Q: The target is the S23 ribosomal protein from Veillonellaceae.

Target sequence: MNYRRMIVWQKAMQLIDMTYDVVWRLPSEELYALSSQMRRAVVSIASNIAEGTGRGTDKDLRHFMTIARGSATELETQFLICLRLHYMTAEEIRPCMLLLDEIRRMLTILSIRGKA

Starting minibinder: SEEEEAKRFAEDLREYVERAKSLIDLLSKIRKEIEGDEEKEEEAERIDSNIDGLAAFVEEANEILDEYEEEKAKQ

A: All structures and binding effects here come from computation, not measurement.

Q: What does Y to A at position 16 of the binder do?

A: The candidate is about level with the starting design by the score, so that design remains the template. On the binder's first helix, Y16 hydrogen-bonds to target S44 and rests against I67. Alanine keeps no steady contact, which suggests these interactions are dispensable here.

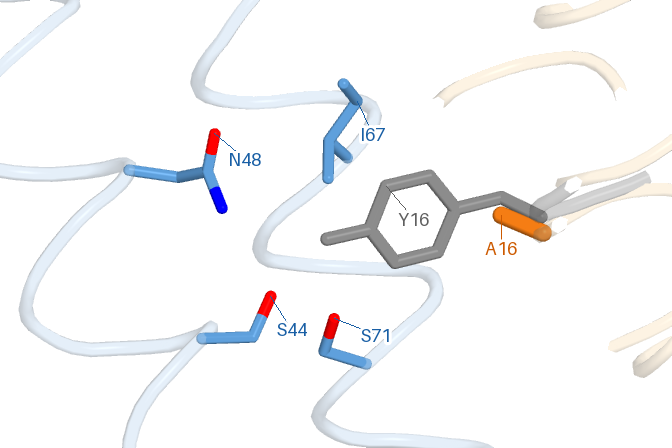
Y to A at position 16, with the old side chain gray, the new one orange, and target S44, N48, I67 and S71 blue. Throughout, dashed lines are the polar contacts of just the one model drawn; the text follows the consensus of the predictions, so the two can differ.

Q: And F to H at position 9?

A: It is far less likely to bind, by the model. F9, on the first helix, nestles against target H63, F64 and I67, whereas the histidine candidate has no reliable placement. A smaller, more polar ring may suit this largely hydrophobic patch poorly.

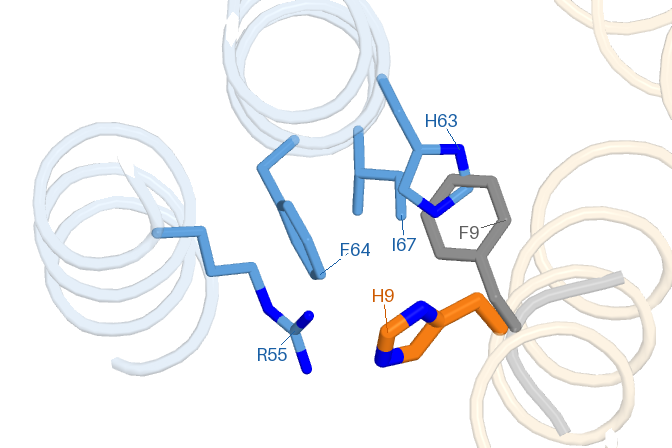
F to H at position 9, with target H63, F64 and I67.

Q: What about E to N at position 43?

A: This underperforms in silico. E43, on the second helix, forms a salt bridge with target R84, while neutral asparagine only grazes L83. Losing the charge pair is the likely cost.

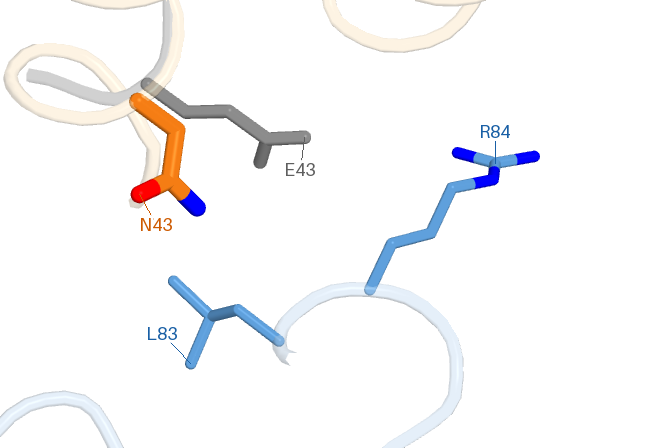
E to N at position 43, beside target L83 and R84.

Q: How does I to F at position 30 fare?

A: It is predicted to bind better and becomes the template. Both side chains reach from the first helix to target R84, but a broad ring may cover the arginine more fully. Elsewhere, binder N50 gains contact with target L80, and binder E60 loses its salt bridge to target R62.

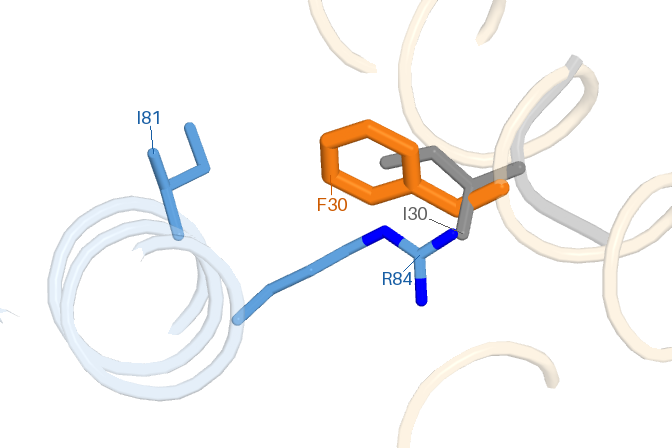
I to F at position 30, near target I81 and R84.

Q: What happens with E to N at position 60?

A: The candidate is inferior by the score. In the template, E60 on the second helix touches and hydrogen-bonds to target T66 and pairs with R69. Asparagine hardly reaches either, and binder E63 loses its salt bridge to target R62. Negative charge seems useful beside these arginines.

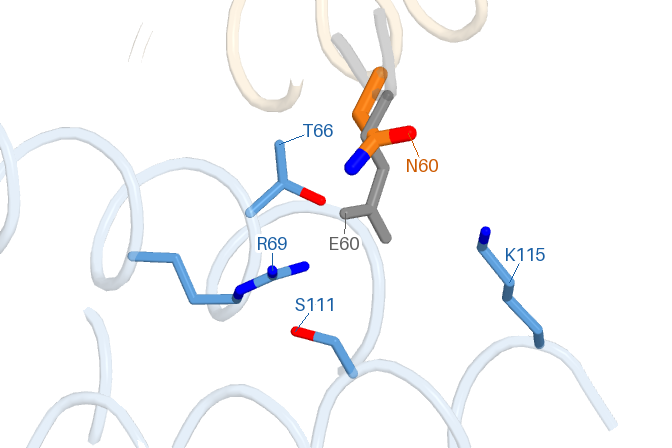
E to N at position 60, with target T66, R69 and K115.

Q: And E to R at position 33?

A: Predicted binding is much worse. E33, on the first helix, makes a salt bridge with target R84. The replacement puts two positive charges together, probably turning attraction into repulsion.

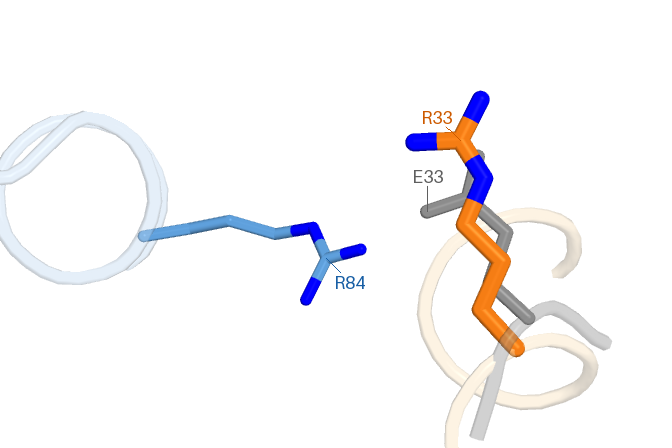
E to R at position 33, beside target R84.

Q: What comes of A to N at position 61?

A: It underperforms heavily in silico. A61, on the second helix, only brushes target T66, and with asparagine no dependable complex emerges. The larger, polar group may lack room, though the contacts alone don't explain the result.

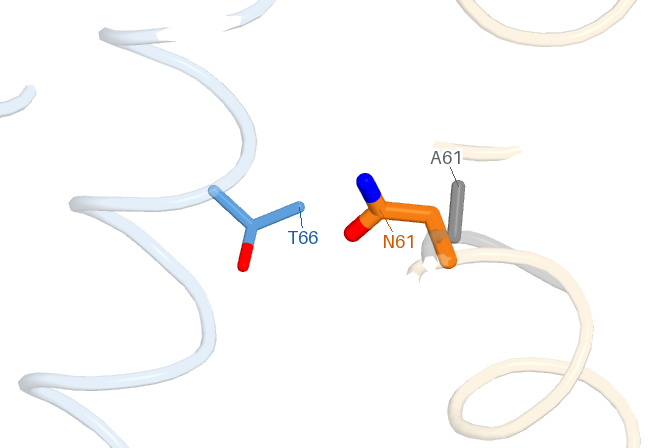
A to N at position 61, overlaid on the template's pose near target T66.

Q: How about R to Y at position 19?

A: By the model, binding becomes far less likely. R19, on the first helix, lies against target R40 despite their like charges and forms a salt bridge with E74. The tyrosine candidate cannot be placed with confidence, perhaps because it gives up that bridge or its ring fits badly.

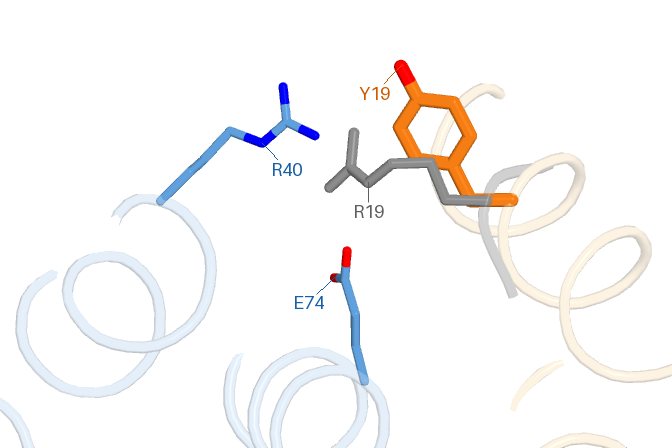
R to Y at position 19, overlaid on the template's pose with target R40 and E74.

Q: What does E to D at position 60 do?

A: It is superior by the score, so D60 joins F30 in the template. Aspartate drops the contacts with target T66 but keeps the salt bridge to R69, while binder N50 gains contact with target T77. Since similarly sized asparagine underperforms, the charge appears to matter, and a shorter chain may hold it in place more easily.

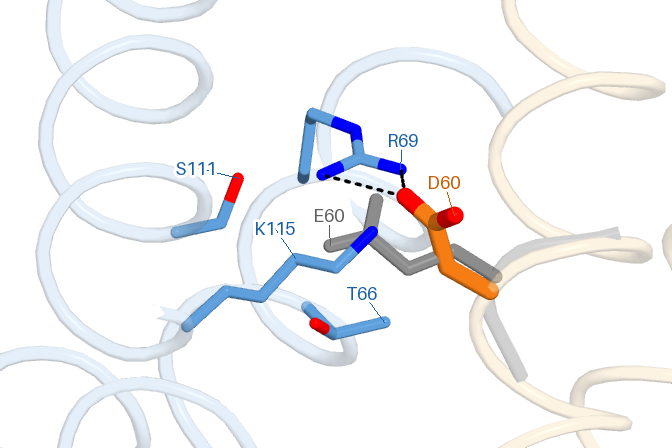
E to D at position 60, with target T66, R69 and K115.

Q: And F to E at position 30?

A: This candidate is predicted to bind far worse. In the template, F30 covers target I81 and R84, but glutamate leaves the binder's placement uncertain. Despite the nearby arginine, the spot seems to prefer a nonpolar side chain.

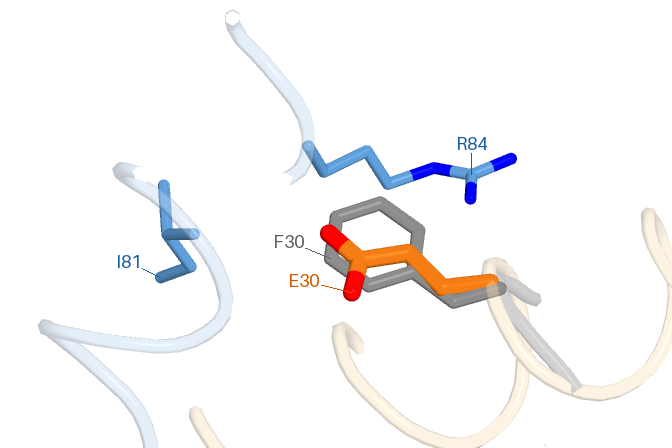
F to E at position 30, overlaid on the template's pose near target I81 and R84.

Q: What about R to W at position 46?

A: It greatly outperforms the template in silico and takes its place. R46, on the second helix, forms salt bridges with target E76 and D101 and touches L80 and M97. Tryptophan gives up the bridges and settles among target L80, L83, A90, I93, R94 and M97. Filling this mostly hydrophobic pocket probably explains the gain. Binder Y16 also picks up contacts with target G70 and S71.

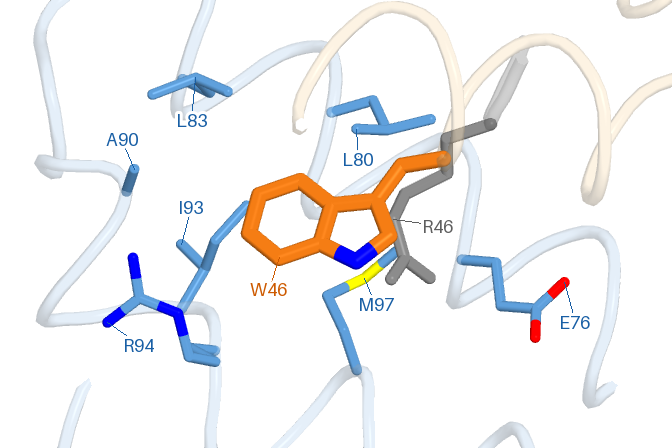
R to W at position 46, among target E76, L80, L83, A90, I93, R94 and M97.

Q: How does W to V at position 46 compare?

A: It is far inferior by the score. Of the target pocket, valine reaches only L80, and binder Y16 loses its added contacts. Hydrophobicity without size is apparently not enough.

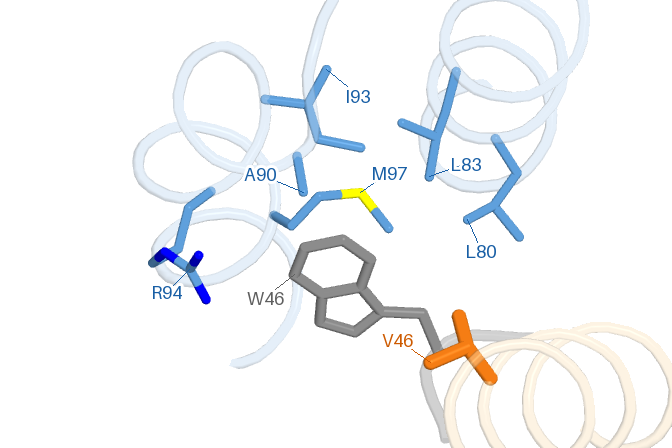
W to V at position 46, with target L80, L83, I93 and M97.

Q: What happens with F to T at position 9?

A: Binding is predicted to be worse. Threonine touches target H63 and makes a backbone hydrogen bond with it, but loses F64 and I67. Binder L13 also parts from target I67. As with histidine, poorer nonpolar coverage is a plausible cause.

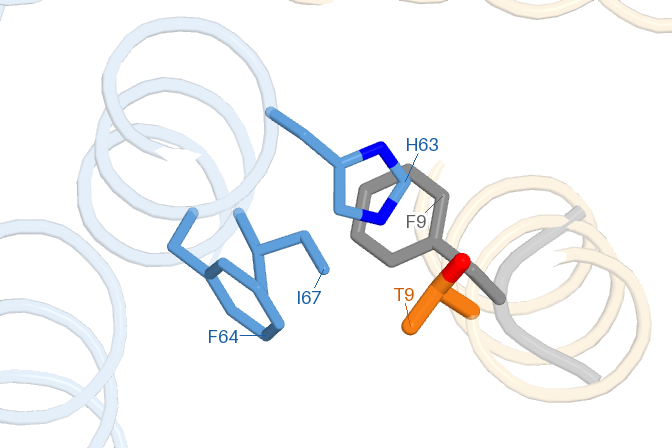
F to T at position 9, beside target H63, F64 and I67.

Q: And L to A at position 23?

A: It performs about the same in silico, and the template keeps leucine. L23, on the first helix, meets target E74 and T77, while alanine retains only T77. Other contacts shift, with binder L27 and F30 reaching target L80, which may compensate.

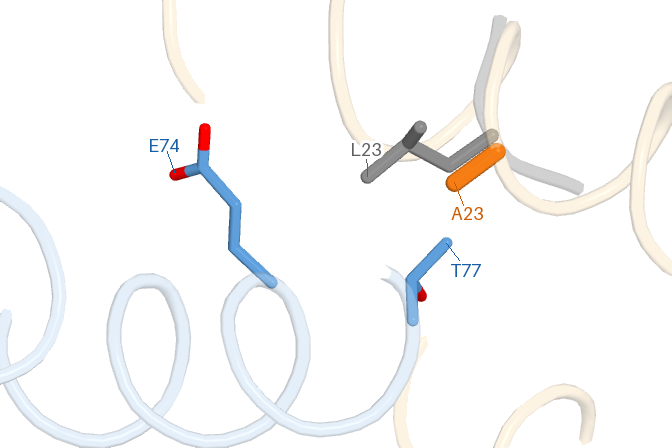
L to A at position 23, near target E74 and T77.

Q: What does N to K at position 50 do?

A: The model makes it much less likely to bind. N50, on the second helix, hydrogen-bonds to target E76 and T77 and to the backbone of T73 and T77. Lysine trades that network for salt bridges with target E76 and D101, and approaches positively charged R104, which loses its hydrogen bond to binder S49. The compact amide's fit seems worth more than the added charge pairs.

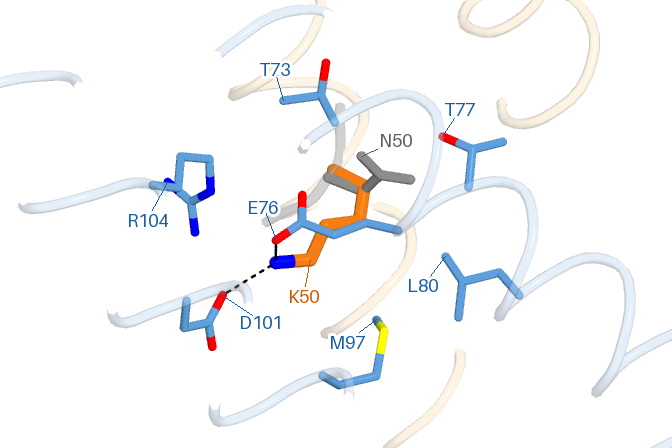
N to K at position 50, with target T73, E76, T77, D101 and R104.

Q: How about F to I at position 30?

A: By the score it is roughly a tie, so F30 stays. Isoleucine keeps contact with target R84 and loses I81. Phenylalanine's earlier advantage doesn't show in this template, and the contacts don't say why.

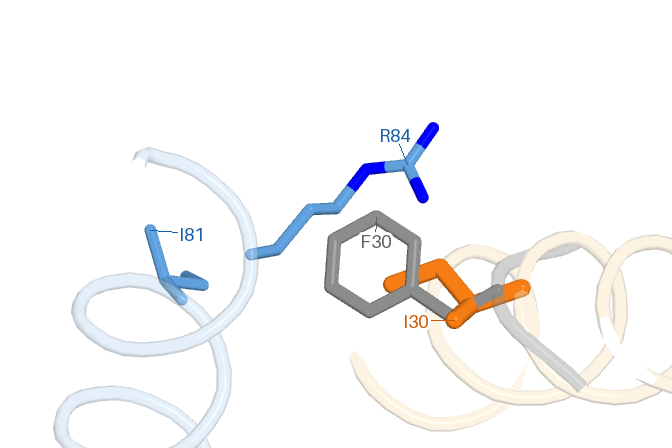
F to I at position 30, beside target I81 and R84.

Q: And F to Y at position 9?

A: Predicted binding is about unchanged, and the template keeps F9. Tyrosine loses target F64 but still lies against H63 and I67, adding a hydrogen bond to the H63 backbone. Its six-membered ring may preserve coverage that histidine and threonine cannot.

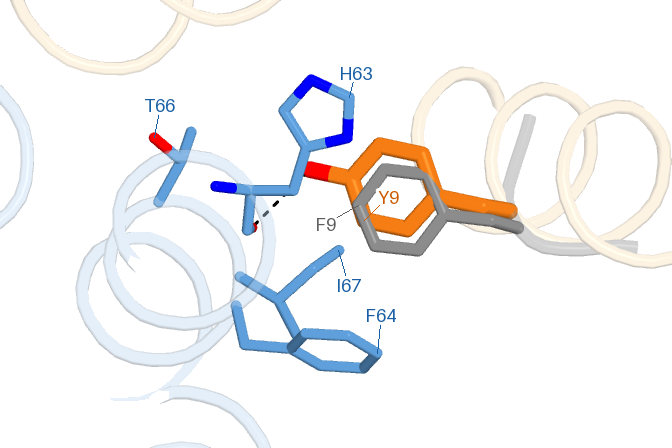
F to Y at position 9, with target H63, F64, T66 and I67.

Q: Which design is best overall?

A: The one combining I to F at position 30, R to W at position 46 and E to D at position 60. It is predicted to bind far better than the starting design, with a confidently modelled interface.

Final sequence: SEEEEAKRFAEDLREYVERAKSLIDLLSKFRKEIEGDEEKEEEAEWIDSNIDGLAAFVEDANEILDEYEEEKAKQ

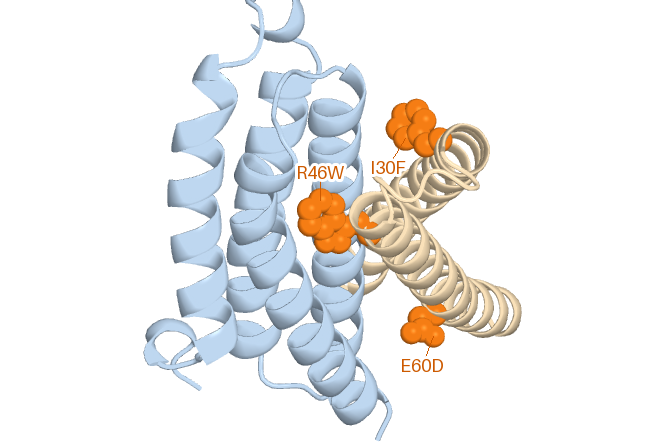
The final complex, with the target pale blue, the binder pale orange and the changed side chains as orange spheres.

Q: What does this target want from a binder?

A: The predictions favor hydrophobic anchors: tryptophan at binder position 46 for the pocket around target L80 and M97, phenylalanine or tyrosine at 9 against target H63 and I67, and phenylalanine or isoleucine at 30 by target R84. They also favor matched polar groups: binder N50 bonding to target T73, E76 and T77, binder R19 facing target E74, binder E33 facing target R84, and binder D60 facing target R69. Glutamate is preferred to asparagine at 43, although its salt bridge is absent from the final model. Binder positions 16 and 23 tolerate alanine in the templates where it is tried.

The predictions argue against small side chains at 9 or 46, histidine at 9, tyrosine at 19, negative charge at 30, positive charge at 33 or 50, and asparagine at 60 or 61.